A tryptophan marks one end of the binding site on Prp, a ribosomal processing cysteine protease from Clostridia. Beyond it stretches a largely nonpolar helical surface, edged with polar side chains.

Target sequence: MIRAAFQYDRKGRIAAFRMEGHARGWRPWPDLICAGVSAIAQTVIGSLGELAGIEPDYVLERGYIACSLVYPEDEKQAAAAATLMESARIGCLQIGDSYGNKYLTVVDLPPEDIKGDNHD

Starting 70-residue minibinder: MSSSEFEELERKLLKPVESAANALRRKAAESEENDGEFSPEGVRKLRRIAGRMVDNARRFLEEVREARAS

Structure prediction before any mutation:
């Protein structure tokens, strides 16, 4: 099972993702799914600087991909980063759906202050 | 695994990657249509990145295909 977790910030933008897979034995499906997840994740990580001017923190290892960033105050740069991060989630959701959600699970993680006191 | 079975699995993987790429293309088109948040250069970059995402997926799938043909 591969898990793709997407961490949201308080403004509803994806600020981090983590993708990890566990081999259950060798099968064609895990290799193909890993290829798709890797293509999406590496393209997003490698393009954040080019499109958004952001240098993310990331890990690229076999069976483990992680990326996190701090959104800049500049609205255009922030929108560019959010666009790339959301494309990663869309792709992972579609990969999971194509295989009946048996091999890839997408998990959305809400902002860290889930039950925090909001003045409103 | 037969060639037709591999081709079916390949299509099931490439279509989802294209969906992620199309999210970027949609943003590019919206920006052009509505005098949007991306400059003309940003729009070109979005389209280039979308293409790169699909190309990377095709490259990884070729490696899987070659490993099975041997």
């Amino acid at each position: 099972m591969i898990r793709a977790a997407f961490q949201y910030d308080r403004k509803g933008r994806i600020a981090a993702f983590r993708m990890e897979g566990h081999a259950r034995g060798w099968r064609p499906w895990p290799d193909l799914i890993c290829a798709g997840v890797s293509a999406i994740a590496q393209t997003v990580i490698g393009s954040l600087g080019e499109l958004a001017g952001i240098e993310p923190d990331y890990v690229l290892e076999r069976g483990y991909i992680a990326c996190s960033l701090v959104y800049p105050e500049d609205e255009k740069q922030a929108a560019a980063a959010a666009t790339l991060m959301e494309s990663a989630r869309i792709g992972c959701l579609q990969i999971g759906d194509s295989y009946g959600n048996k091999y890839l699970t997408v998990v959305d993680l809400p902002p860290e202050d889930i039950k925090g006191d909001n003045h409103d | 695994m037969s060639s037709s079975e591999f081709e079916e699995l390949e299509r099931k993987l490439l279509k989802p990657v294209e969906s992620a790429a199309n999210a970027l293309r949609r943003k590019a088109a919206e920006s052009e249509e509505n005098d949007g948040e991306f400059s003309p250069e940003g729009v070109r970059k979005l389209r280039r990145i979308a293409g790169r995402m699909v190309d990377n997926a095709r490259r990884f799938l070729e490696e899987v295909r070659e490993a099975r043909a041997s």

The binder lays two helices along this surface, from target Trp29 and Leu32 at one end to target Leu51 near the binder's connecting loop. All structures and outcomes here reflect a prediction model's view of the interface, not a laboratory measurement. Each trial edits the binder's best version so far, called the parent.

## Trial 1: A20Q + R48H

Predicted affinity decreases, and the variant cannot be placed reliably. In the parent, Ala20 grazes target Ile40 and Gly91, while Arg48 forms a salt bridge with target Glu50. Glutamine may crowd the first spot, and the shorter, mostly neutral histidine probably gives up the charge pairing.

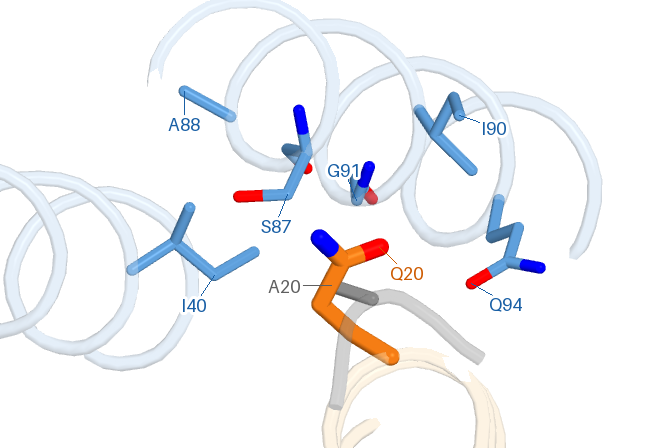
A20Q near target Ile40, Ser87 and Gly91, with the old side chain gray, the new one orange and target residues blue. Here and below, any dashes link polar atoms that lie close in one sampled model; only those that persist from model to model count as bonds in the text.

## Trial 2: K12W + K27S

This pair underperforms in silico, leaving the binding geometry uncertain. Binder Lys12 had lain against target Tyr99 with a backbone hydrogen bond to Ser98, and binder Lys27 against target Thr83. Tryptophan may fit less easily than flexible lysine, or serine may fall short.

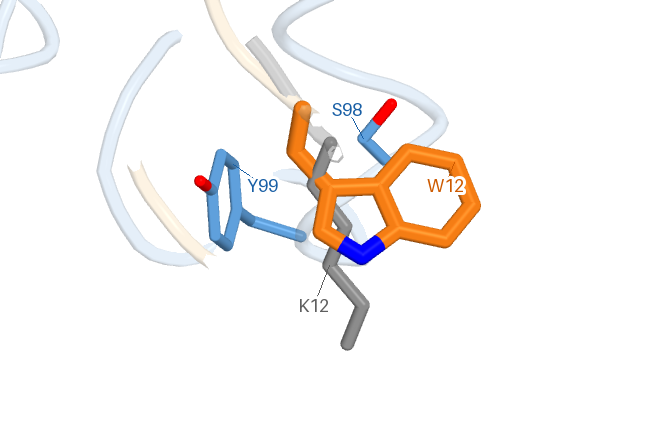
K12W beside target Ser98 and Tyr99.

## Trial 3: L13N + I49Q

The edits are predicted to destabilize the complex, and no dependable arrangement emerges. The parent's Leu13 covers target Leu32, Gly36 and Ile95, and its Ile49 meets target Ser47 and Leu51. Amides are costly to bury without hydrogen-bond partners, so either could suit these mostly nonpolar patches poorly.

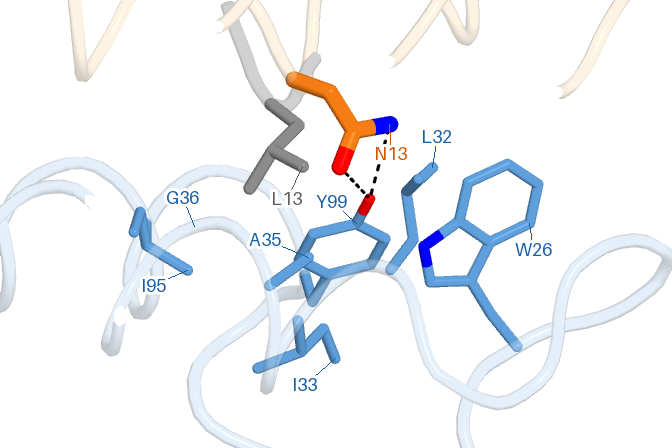
L13N among target Leu32, Gly36 and Ile95.

## Trial 4: K12L + R26L

Predicted affinity is lower, with no trustworthy placement. Binder Arg26 has no lasting target contact, so suspicion falls again on replacing Lys12 beside target Ser98 and Tyr99. An effect of Leu26 on the binder itself remains possible.

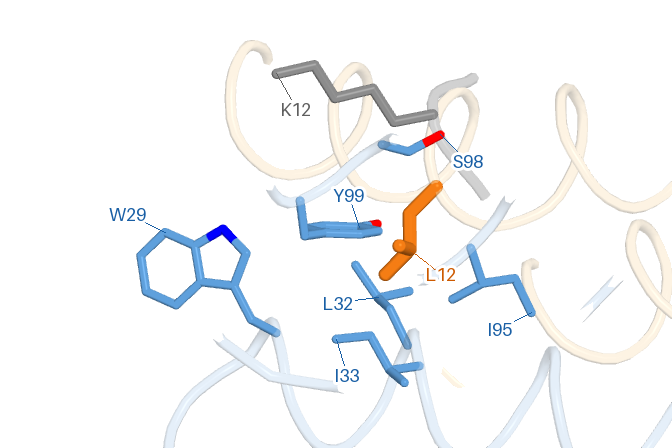
K12L overlaid on the parent's pose, near target Ser98 and Tyr99.

## Trial 5: L13E + A57L

The variant underperforms the parent in silico, and its contacts are unresolved. Glutamate would bring a charge between target Leu32 and Ile95, where binder Leu13 offered hydrocarbon. Binder Ala57 only brushes target Ala39, but that need not mean leucine has room.

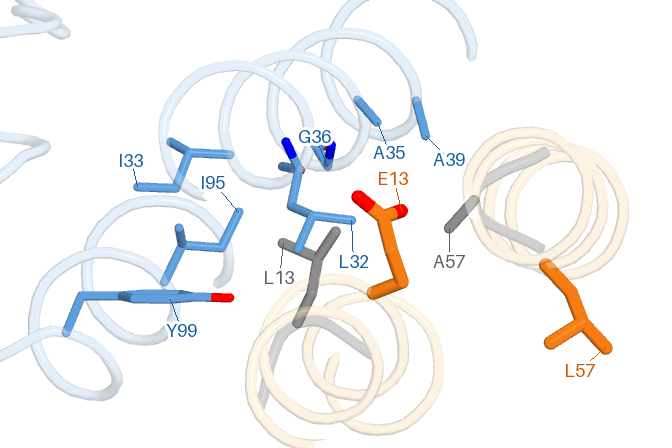
L13E + A57L overlaid on the parent's pose, with target Leu32, Ala39 and Ile95.

## Trial 6: E37D + I49H

Predicted affinity decreases, and the binder's position becomes unclear. Its loop residue Glu37 only skims target Lys76 and Ala79, and aspartate keeps the charge. The likelier cost is exchanging binder Ile49 for a polar ring beside target Leu51, though the edits are not tested separately.

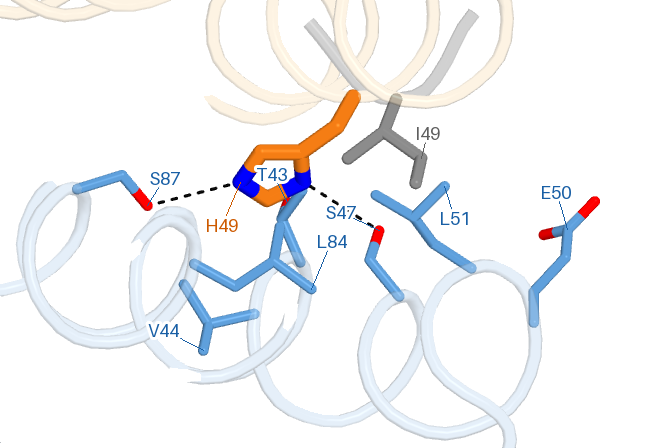
I49H near target Ser47, Glu50 and Leu51.

## Trial 7: F38Y + L46S

Together these are predicted to destabilize the complex, with no clear docking geometry. Binder Phe38 and Leu46 both lean on target Leu51, and Phe38 also reaches target Ala80. Adding a hydroxyl to one and shrinking the other to serine plausibly loosens this hydrophobic cluster.

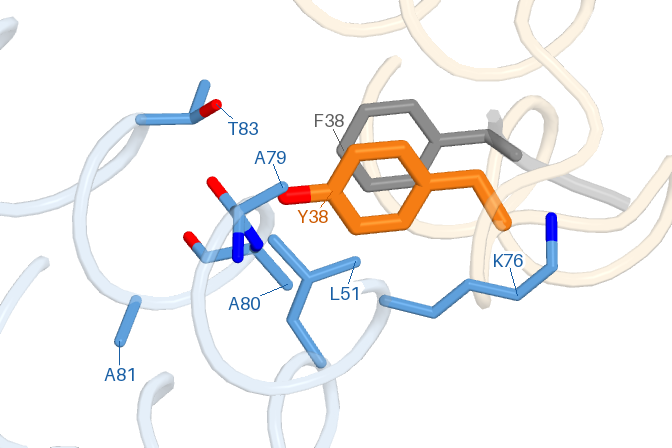
F38Y overlaid on the parent's pose, near target Leu51 and Ala80.

## Trial 8: P16R + F60A

Here predicted affinity is lower, and the new contacts cannot be read reliably. Alanine removes the binder ring that covered target Ala35, Ser38 and Ala39. Arginine puts a long, charged chain where compact Pro16 met target Gln94 and Ile95. Either could be costly.

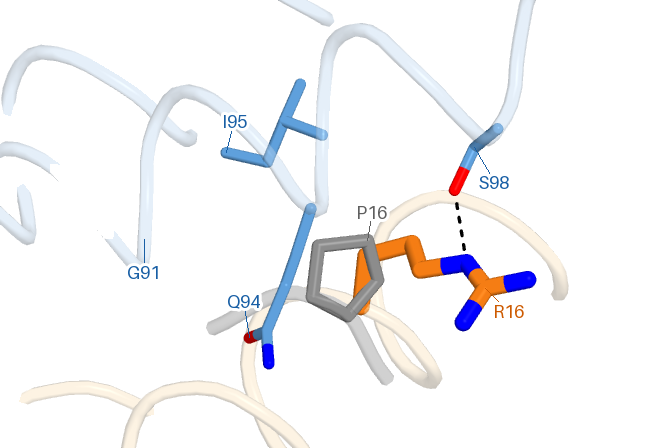
P16R beside target Gln94 and Ile95.

## Trial 9: P16A + V64L

Predicted affinity increases sharply, and this variant becomes the parent. Binder Ala16 keeps proline's contacts with target Gln94 and Ile95, while Leu64 reaches target Asp31 as well as Leu32. Elsewhere, binder Leu13 gains a backbone hydrogen bond to target Tyr99, and binder Ser19 and Phe60 pick up target Gln94 and Gln42, respectively.

Proline lacks the backbone NH that a helix uses for hydrogen bonding, so alanine may let the first helix settle better. Leucine's longer reach could also help, and the credit cannot be divided.

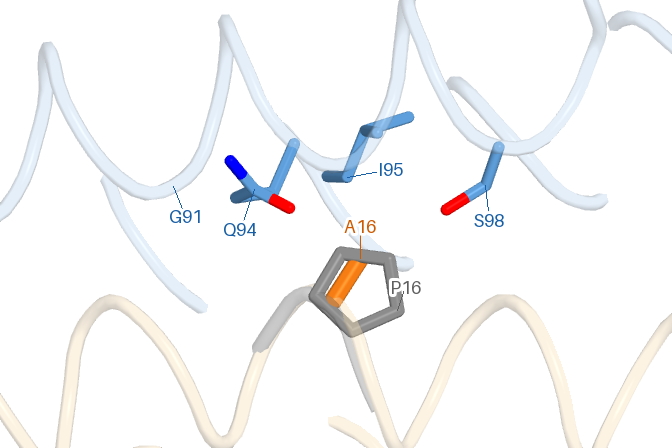
P16A beside target Gly91, Gln94 and Ile95.

## Trial 10: F6V + L24F

Against the new parent, predicted affinity is far lower, and no convincing placement is found. Valine may cover target Leu32 less well than binder Phe6 did. Binder Leu24 nestles against target Thr83, Leu84 and Ser87, where a rigid ring may be too large.

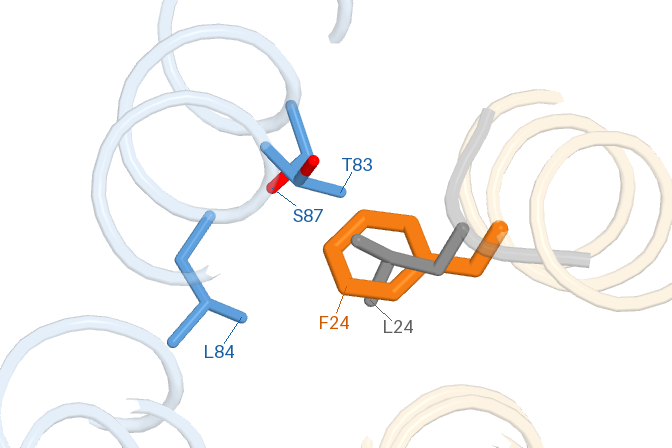
L24F overlaid on the parent's pose, with target Thr83, Leu84 and Ser87.

## Trial 11: A16R + F60E

This variant underperforms badly in silico, despite new hydrogen bonds from binder Arg16 to target Ser98 and from binder Glu60 to target Ser38 and Gln42. Binder Lys12 and Leu13 lose contacts with target Tyr99, and binder Arg52 leaves target Thr43. The new bonds may not repay the lost packing and the cost of stripping water from charged groups.

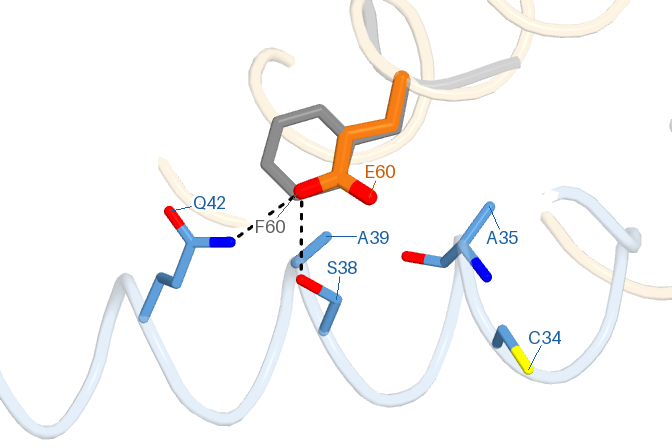
F60E among target Ala35, Ser38, Ala39 and Gln42.

## Trial 12: F6Y + L9E

The pair outperforms the parent in silico and is carried forward. Binder Tyr6 retains target Leu32 and adds Pro28. Binder Glu9 gives up leucine's packing against target Leu32 and Tyr99, but stays against Trp29 and now hydrogen-bonds to it, plausibly through the indole NH. Binder Lys12 gains a hydrogen bond to the backbone of target Ser98, while Leu13 loses its backbone bond to target Tyr99. This end of the site seems to welcome polar groups, though either edit could supply the gain.

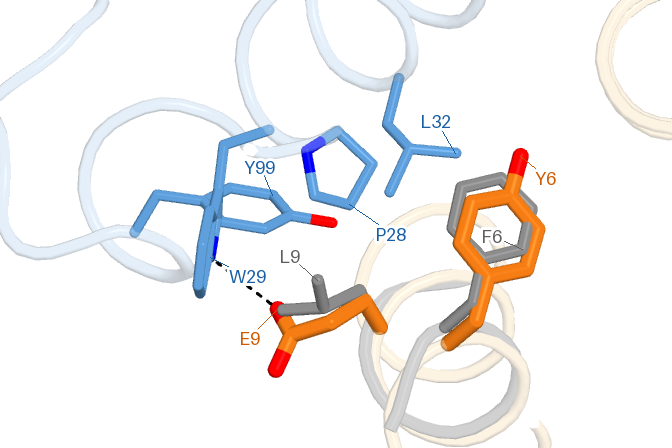
F6Y + L9E with target Pro28, Trp29, Leu32 and Tyr99.

## Trial 13: A16Q + F38G

Predicted affinity decreases steeply. Glycine abandons the hold that binder Phe38 had on target Leu51 and Ala80, and may make the loop floppier. Binder Gln16 adds contact with target Ser98, but Lys12 loses its bond to that residue's backbone, so both edits may contribute.

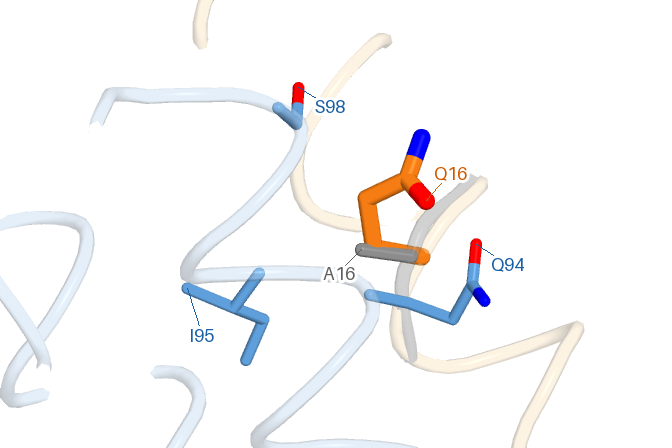
A16Q beside target Gln94, Ile95 and Ser98.

## Trial 14: I49M + R68M

These edits are predicted to destabilize the complex greatly. Binder Met49 keeps target Ser47 and Glu50 but loses Leu51, and binder Arg52 no longer hydrogen-bonds to Ser47. Binder position 68 sheds only a glancing contact with target Pro28. This suggests that isoleucine's branched shape matters, beyond being hydrophobic.

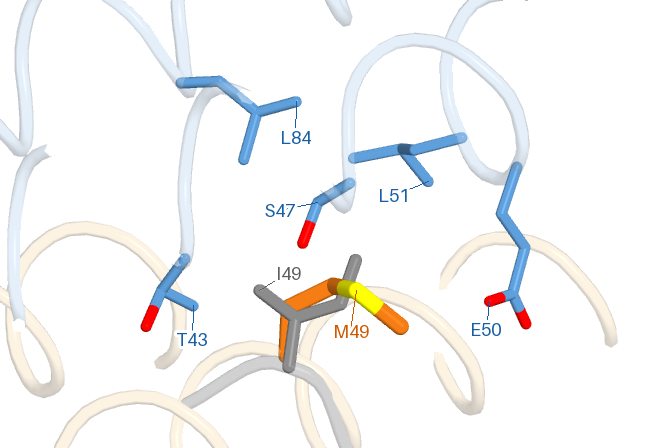
I49M near target Ser47, Glu50 and Leu51.

## Trial 15: L13V + R68K

Predicted affinity is essentially unchanged, so the parent stays. Binder Val13 keeps target Leu32 and trades Gly36 and Ile95 for Tyr99, while Lys68, like arginine, just grazes target Pro28. Other shifts may cancel: for example, binder Glu9 gains a hydrogen bond to target Tyr99 as Lys12 loses one to target Ser98.

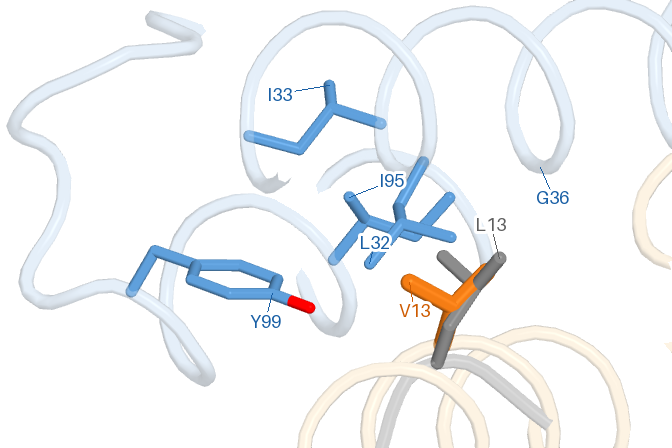
L13V among target Leu32, Gly36, Ile95 and Tyr99.

## Trial 16: L13F + A57M

Predicted affinity is much lower, and the model cannot settle on a binding mode. Both edits add bulk against the same target helix, which binder Leu13 meets at Leu32 and Gly36, and binder Ala57 at Ala39. Overpacking is plausible, but there are no reliable contacts to confirm it.

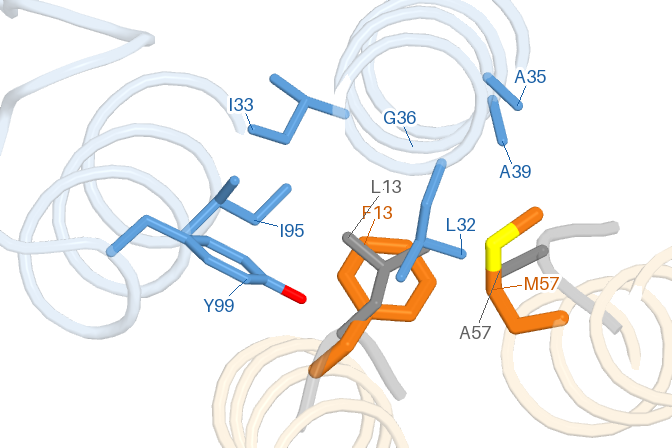
L13F + A57M near target Leu32, Gly36, Ala39 and Ile95.

## The resulting design

The best design comes from trial 12 and carries F6Y + L9E + P16A + V64L. Its modelled interface is confident, and its predicted affinity is far higher than the starting design's.

Final sequence: MSSSEYEEEERKLLKAVESAANALRRKAAESEENDGEFSPEGVRKLRRIAGRMVDNARRFLEELREARAS

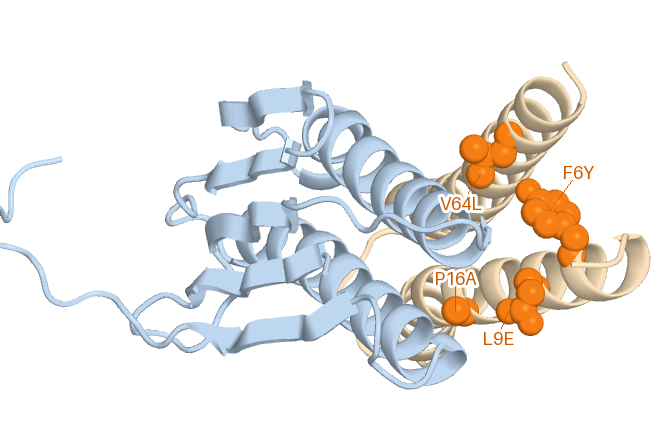
The whole final complex, with the target pale blue, the binder pale orange and the side chains changed from the start as orange spheres.

Because every trial pairs its edits, preferences at single positions are inferences. The predictions favor a closely fitted hydrophobic core on the binder: leucine or valine at 13 against target Leu32, Leu24 against target Leu84, Phe60 over target Ala35 and Ala39, and Phe38, Leu46 and Ile49 around target Leu51. They also favor small, helix-friendly Ala16 together with Leu64.

At the edges, they favor polar groups with partners: binder Glu9, accompanied by Tyr6, at target Trp29; binder Lys12 at target Ser98; and binder Arg48 and Arg52 at target Glu50. The binder changes they suggest avoiding are polar or charged replacements in the core, loss of the rings at 6, 38 or 60, long side chains at 16, and extra bulk at 13, 20, 24 or 57.